# Mutating a nanobody against ribonuclease VapC

The target is ribonuclease VapC from Bacteroidota: MDKKALILCDTNIIVDYFREDPTIRKELDHIGFDRLSISAVTEAELYQGMYKKETRATKELINKFSIIHIDKYISQRFTQLLFEYYGGRLLIGDAAIAATALDMDLQLYTRNTKDFKFIKGIRLYKPKTNKIPTGH

The starting nanobody, numbered sequentially along its chain: QVQLQESGGGLVQAGGSLRLSCAASGIISDIINMAWYRQTPGKQRERIAIITTEDRTNYVDSVKGRFTISRDDAKNTMYLQMNSLIPEDTAVYYCNLRLLVDNVVRSFWGRGTQVTVSS

Predicted starting complex, target first:
């Protein structure tokens, strides 16, 4: 297949995966890593937040995801978002991730939906697996 | 090496229609999306239409209902049908193709085609 339907993950999803959160691991395995992506901003935040002993594991984790760089047009949308949602409502890191999702028309996977849901045009990925642990 | 070539631009009177084509050549695999951008004099280039691999389309408000993006995967060609054209649609129109190459999303651009809408 020559086409990919990517999902963009925010940084906290990747942190939770790294820390073996069972809900997040189950969901990302369901999606499949060939459909998962992160912004270069997320890569930078992961490096900024890692301990030295985590360097190899962090690089190995990042390599599981497709990387989306901030080009000129994502950058333009990023500044437009911060202008539109001025006053501290939208943080810089979240604006860069939202701009990527908007410019590429991707669904954004986040646990912090309140940080994004007010952005016009944003599409939030709805998890499929965390509501059906059946025992019956 | 991926190359994109737009065609179908030109001069048209207000109320008229044009169909732009974007032919992609070279090694084309792992398509993420295709889009049309335009740049009016004195403004930054903006995305006006996008089509995803799931055939989901999205348009900016200024062209919604008048423009239709589509693609022909067999011909590696994308189209922009532009109806009910107005002078404000005068711009250079660029096609954009995003591919996944070695786990990195790469953008490829055409050279652009001029559309001029006269009143």
């Amino acid at each position: 297949m020559d086409k990919k339907a990517l999902i963009l993950c925010d940084t906290n999803i990747i942190v939770d995966y790294f820390r073996e959160d069972p809900t997040i691991r189950k969901e990302l395995d369901h999606i499949g890593f060939d459909r998962l992506s992160i912004s270069a901003v997320t890569e930078a935040e992961l490096y900024q937040g890692m301990y030295k002993k985590e360097t190899r594991a962090t690089k190995e984790l990042i390599n599981k995801f497709s990387i989306i760089h901030i080009d000129k047009y994502i950058s333009q949308r990023f500044t437009q978002l911060l202008f539109e949602y001025y006053g501290g409502r939208l943080l810089i890191g979240d604006a860069a991730i939202a701009a990527t999702a908007l410019d590429m028309d991707l669904q954004l996977y986040t646990r912090n939906t309140k940080d994004f849901k007010f952005i016009k045009g944003i599409r939030l990925y709805k998890p499929k697996t965390n509501k059906i642990p059946t025992g019956h | 090496q991926v190359q994109l070539q737009e065609s179908g631009g030109g001069l048209v009177q207000a109320g008229g229609s044009l169909r732009l084509s974007c032919a992609a050549s070279g090694i084309i695999s792992d398509i993420i999306n295709m889009a049309w951008y335009r740049q009016t004099p004195g403004k930054q280039r903006e995305r006006i239409a996008i089509i995803t691999t799931e055939d989901r389309t999205n348009y900016v408000d200024s062209v919604k209902g008048r423009f239709t993006i589509s693609r022909d995967d067999a011909k590696n060609t994308m189209y922009l049908q532009m109806n009910s054209l107005i002078p404000e649609d005068t711009a250079v129109y660029y096609c954009n193709l995003r591919l996944l190459v070695d786990n990195v999303v790469r953008s490829f651009w055409g050279r652009g085609t001029q559309v001029t809408v006269s009143s």

All structures and binding effects here come from computation rather than measurement.

## 1. Arg98Ser

In the model, does Arg98Ser tighten or loosen the complex? It loosens it. Arg98, in the binder's CDR3 loop, forms a salt bridge with target Asp103 and rests against Met104. Short, neutral serine loses the bridge and hardly reaches Met104, so the starting design remains the parent.

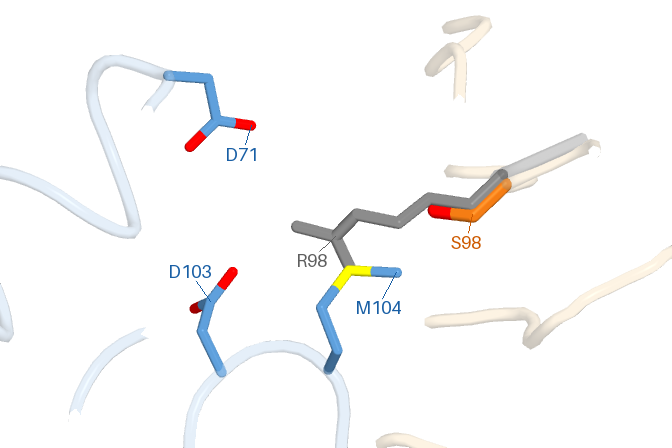
Arg98Ser, with the old side chain in gray, the new one in orange, and target Asp71, Asp103 and Met104 in blue. The close-ups each come from a single predicted structure, whose polar contacts are dashed; a bond that most other predictions lack is treated as absent in the text.

## 2. Glu54Trp

What does Glu54Trp do to the predicted strength of the complex? It weakens it. This CDR2 position keeps touching target Ala5 and adds Lys3, but binder Asp30 and Ile31 lose their backbone hydrogen bonds to target Asp2. The bulky ring may displace the target's N-terminal segment.

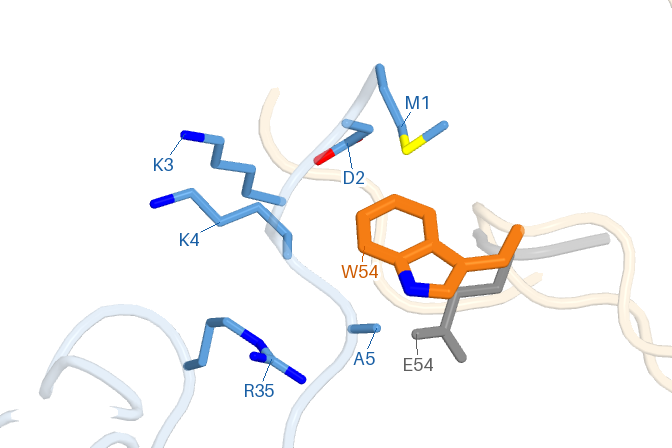
Glu54Trp beside target Met1 through Ala5 and Arg35.

## 3. Arg98Leu/Val104Ile

Is there a predicted binding penalty from Arg98Leu/Val104Ile? Yes, a large one. In CDR3, leucine cannot replace arginine's salt bridge to target Asp103, while the parent's Val104 only grazes target Ile67 and His69. The mutant cannot be placed reliably on the target, leaving its contacts and each mutation's share uncertain.

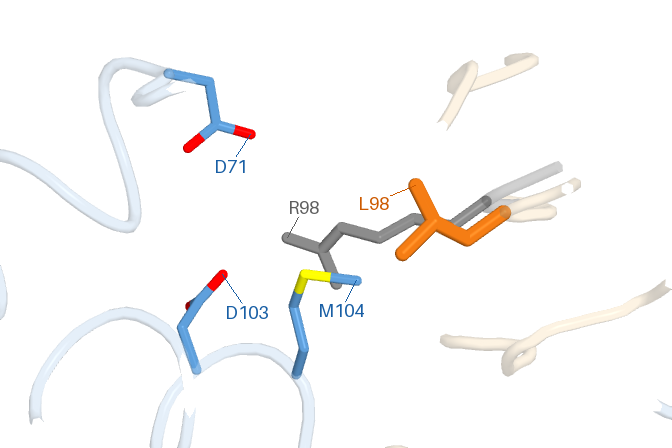
Arg98Leu with target Asp71, Asp103 and Met104.

## 4. Ile32Met

Does Ile32Met tighten or loosen the modelled complex? It loosens it. Ile32 in CDR1 lies against target Lys4 and Leu6, whereas methionine touches only Leu6. Binder Arg45 also loses its hydrogen bond to target Tyr73. A longer, more flexible side chain may fit this spot less snugly.

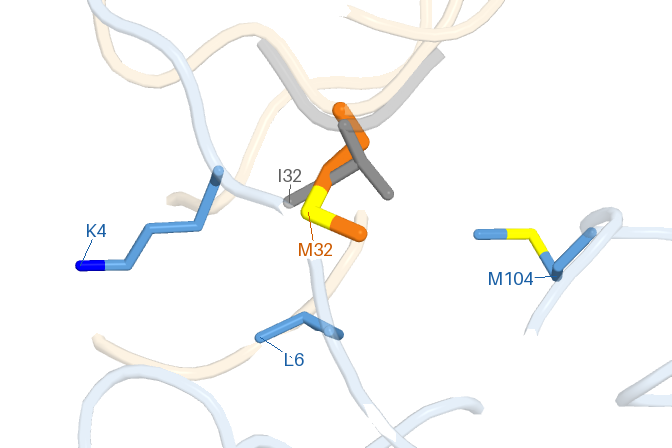
Ile32Met near target Lys4, Leu6 and Met104.

## 5. Ile32Trp/Ser107Lys

How does Ile32Trp/Ser107Lys affect computed binding? It weakens it greatly. In CDR3, Ser107 only brushes target Asp71, while lysine forms salt bridges to both Asp71 and Asp103. Tryptophan, however, trades target Lys4 for Met104, and CDR1 loses its backbone bonds to target Asp2. Crowding may outweigh the new bridges, though neither mutation is tested alone.

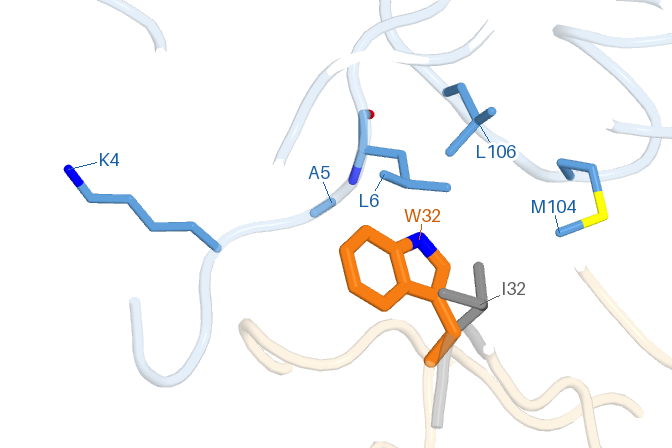
Ile32Trp among target Lys4, Ala5, Leu6, Met104 and Leu106.

## 6. Ile32His

Does Ile32His carry a binding penalty in the model? It does. Like tryptophan, histidine keeps target Leu6 and exchanges Lys4 for Met104, and CDR1's backbone bonds to target Asp2 disappear again. Seeing this with a single mutation suggests that a ring here disturbs the neighbouring backbone pairing.

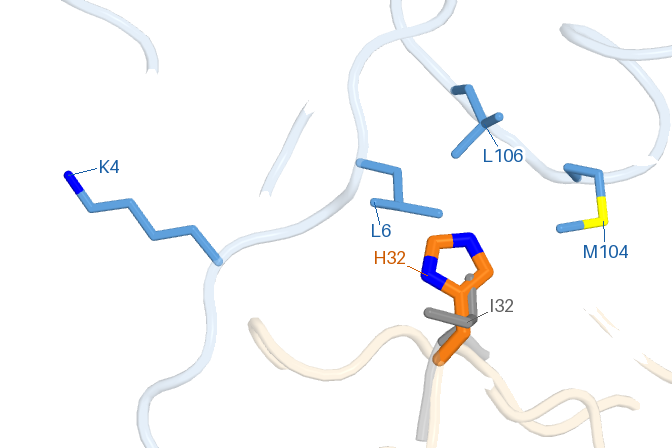
Ile32His with target Lys4, Leu6, Met104 and Leu106.

## 7. Arg98Pro

Is the predicted complex tighter or looser with Arg98Pro? Looser. Proline preserves contact with target Met104 but offers no charge to Asp103. Every replacement tried at binder position 98 removes that salt bridge and fares worse, suggesting that nonpolar contact alone is not enough.

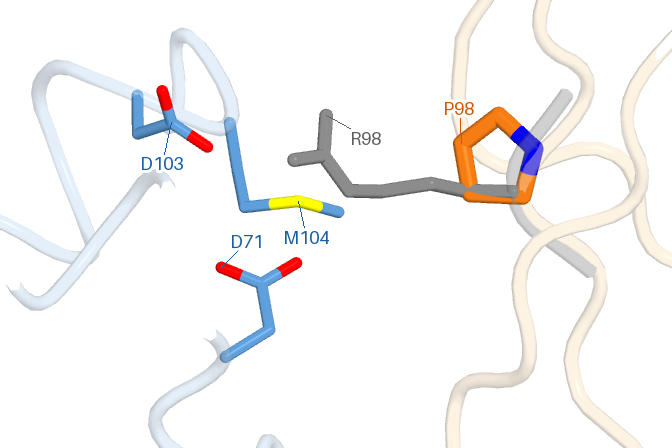
Arg98Pro beside target Asp71, Asp103 and Met104.

## 8. Ile50Leu/Arg56Asp

What does Ile50Leu/Arg56Asp do to expected binding strength? It reduces it sharply. In CDR2, leucine keeps isoleucine's contact with target Asp105 but loses Met104. Arg56 had a salt bridge to target Asp105, whereas aspartate finds no lasting partner and may be repelled. CDR1 also loses backbone bonds to target Asp2 and Lys4. Either mutation could contribute.

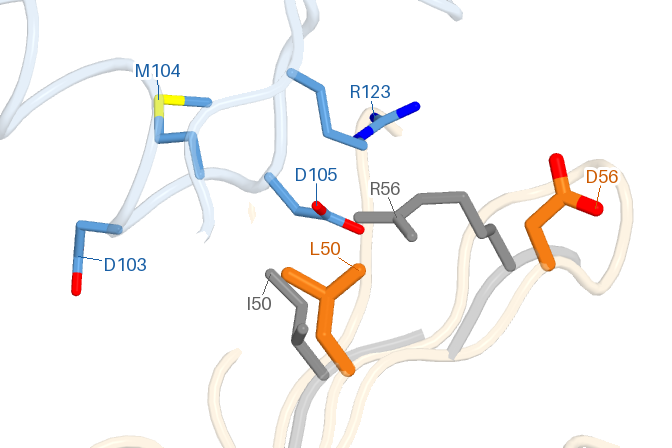
Ile50Leu/Arg56Asp with target Asp103, Met104, Asp105 and Arg123.

## 9. Ile31Gln

Any predicted penalty from Ile31Gln? None, and no bonus either, so the parent stays. This CDR1 residue holds target Asp2 and Lys4 through backbone hydrogen bonds, which glutamine preserves while adding contact with target Met1. Bonding through the backbone probably makes the side chain less important.

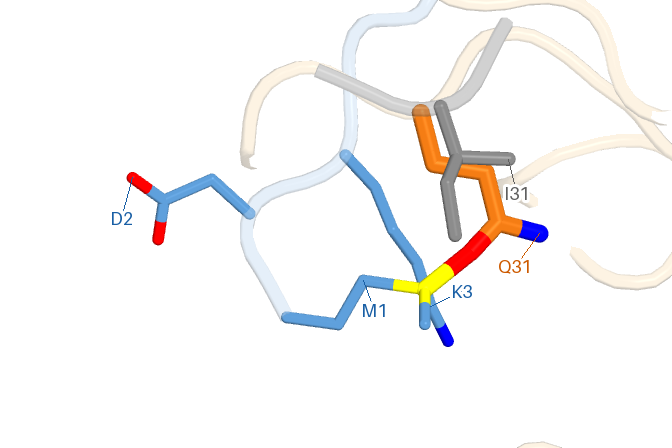
Ile31Gln near target Met1, Asp2 and Lys3.

## 10. Arg56His

In the model, does Arg56His tighten or loosen the complex? It tightens it, and this mutant becomes the parent. Arginine pairs with target Asp105 but brings its positive charge close to target Arg123. Histidine hydrogen-bonds to Asp105 and still leans on Arg123. Being mostly neutral, it plausibly suits a site with both charges nearby.

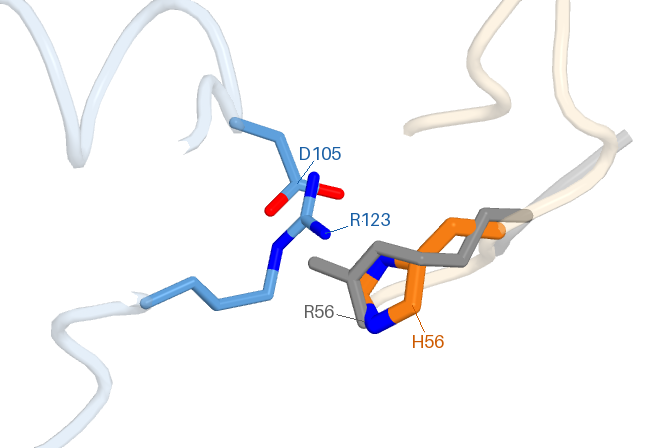
Arg56His with target Asp105 and Arg123.

## 11. Thr52Ile

What does Thr52Ile do to the modelled complex? It weakens it. This CDR2 side chain switches from target Asp105 to Ala5. Hydrogen bonds appear elsewhere, but those from binder Asp30 to target Asp2 and binder Gln44 to target Gln76 vanish. Small, polar threonine may sit better beside the aspartate.

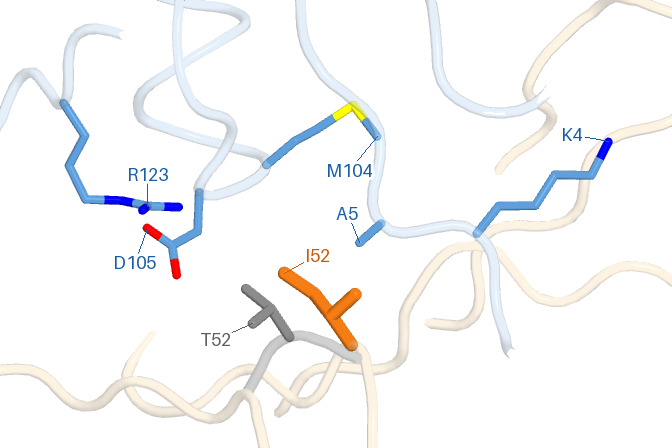
Thr52Ile among target Lys4, Ala5, Met104, Asp105 and Arg123.

## 12. Leu100Met

Does Leu100Met cost any computed affinity? Yes, it does. In CDR3, methionine retains leucine's contacts with target Lys4 and Ser66 and also reaches Leu6. The contacts do not explain the penalty.

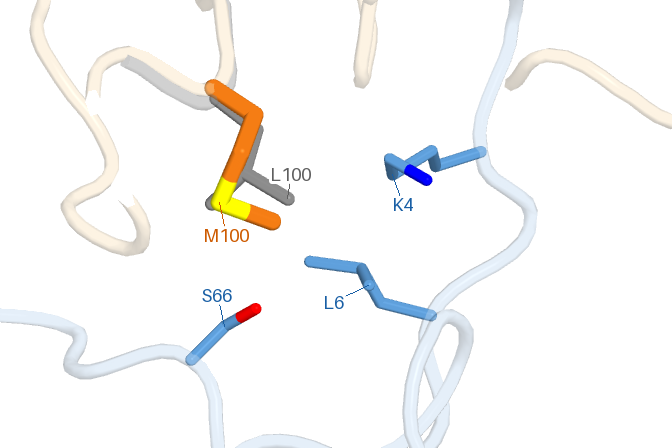
Leu100Met beside target Lys4, Leu6 and Ser66.

## 13. Ile32Val

Does Ile32Val tighten or loosen the predicted complex? Neither, and the parent keeps isoleucine. Valine touches target Leu6 and gives up Lys4, just as methionine did, so losing Lys4 is unlikely to explain methionine's penalty by itself. The compact, beta-branched shape shared by valine and isoleucine seems to matter more.

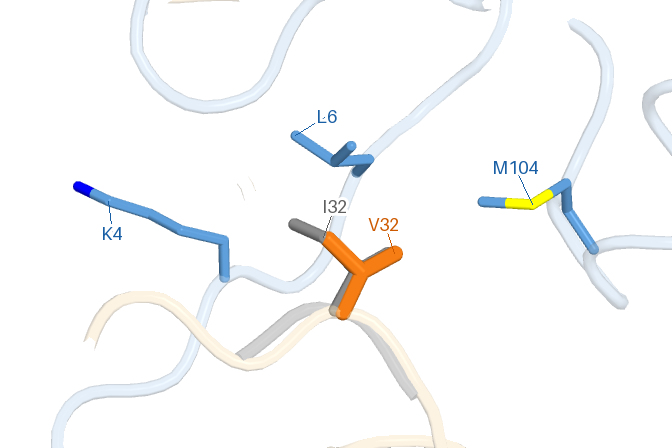
Ile32Val with target Lys4, Leu6 and Met104.

## 14. Thr53Ala

How does Thr53Ala change predicted binding? It strengthens it, and the mutation joins Arg56His in the parent. In CDR2, threonine touches target Lys3 and Lys4 and hydrogen-bonds to the Lys4 backbone. Alanine forgoes that bond and settles against target Lys4 and Ala5, while binder Ile31 and Arg71 pick up contact with Lys3. The smaller residue may let the target's N-terminus seat better.

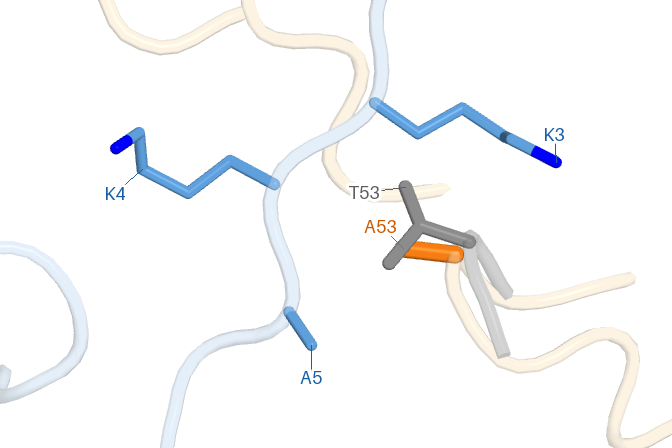
Thr53Ala near target Lys3, Lys4 and Ala5.

## 15. Ile31Val/Asn103Met

Any binding penalty from Ile31Val/Asn103Met? None; the model predicts a bonus, and both mutations enter the parent. Valine keeps isoleucine's contacts with target Met1 through Lys4. In CDR3, methionine retains asparagine's backbone bond to target Ile67 and adds packing against Lys64, Phe65 and Ser66. Binder Asn76 also gains a hydrogen bond to the target's Met1 backbone. The added packing may help, but neither mutation is tested separately.

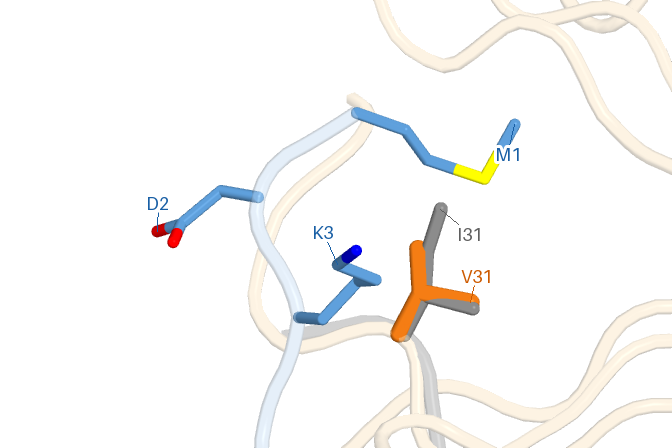
Ile31Val beside target Met1, Asp2 and Lys3.

## 16. Asp30His

Is the modelled complex tighter or looser with Asp30His? It is about the same, so the parent stands. In CDR1, histidine removes a negative charge near target Asp2 and adds a hydrogen bond to it, without evident benefit. Both variants pair with the Asp2 backbone and touch target Lys4, which may be what counts.

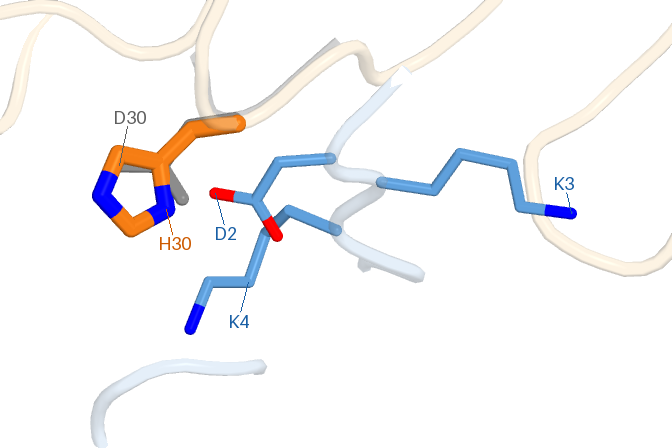
Asp30His with target Asp2, Lys3 and Lys4.

## 17. Val31Met

What does Val31Met do to computed binding strength? Nothing notable, and valine stays. Methionine keeps the contacts with target Met1 and Lys3 and the backbone bonds to Asp2 and Lys4, although binder Ala53 and Arg71 lose some packing. Again, this position appears to work mainly through its backbone.

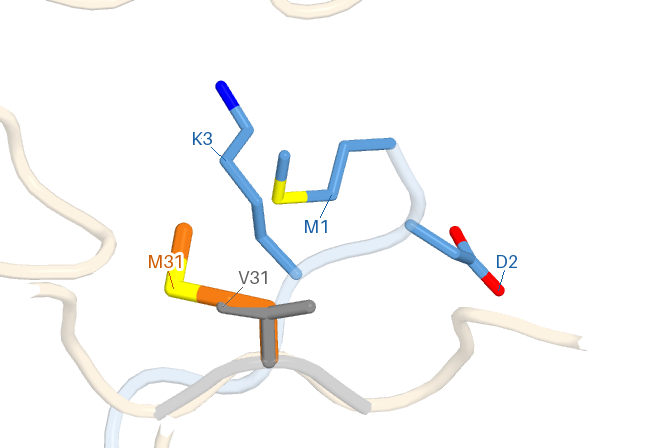
Val31Met near target Met1, Asp2 and Lys3.

## What VapC wants from a binder

The best design, Ile31Val/Thr53Ala/Arg56His/Asn103Met, has a confidently modelled interface and is predicted to bind far better than the start: QVQLQESGGGLVQAGGSLRLSCAASGIISDVINMAWYRQTPGKQRERIAIITAEDHTNYVDSVKGRFTISRDDAKNTMYLQMNSLIPEDTAVYYCNLRLLVDMVVRSFWGRGTQVTVSS

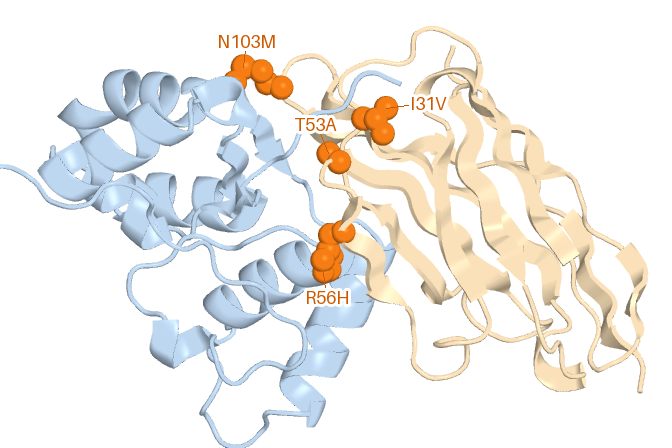
The final complex, with the target in pale blue, the binder in pale orange and the mutated side chains as orange spheres.

The predictions favor backbone pairing at two sites: binder positions 30 and 31 with the target's N-terminal segment, and binder positions 103 and 105 with target Ile67. Positions 30 and 31 tolerate the side chains tried, and methionine at 103 is favored together with valine at 31. Framework residues Tyr37, Arg45 and Trp109 gather around target Tyr73, though their importance is untested.

Among binder side chains, the models prefer arginine at 98 to pair with target Asp103, isoleucine or valine at 32 against target Leu6, and histidine at 56 beside target Asp105 and Arg123. They also favor a small alanine at 53, a polar threonine at 52 and leucine over methionine at 100.

They argue against removing the charge at 98, putting rings or methionine at 32, or placing tryptophan at 54, and less certainly against an acid at 56. Extra contacts are no guarantee of improvement: every mutant that loses backbone bonding to target Asp2 is predicted to bind worse, whatever it gains elsewhere.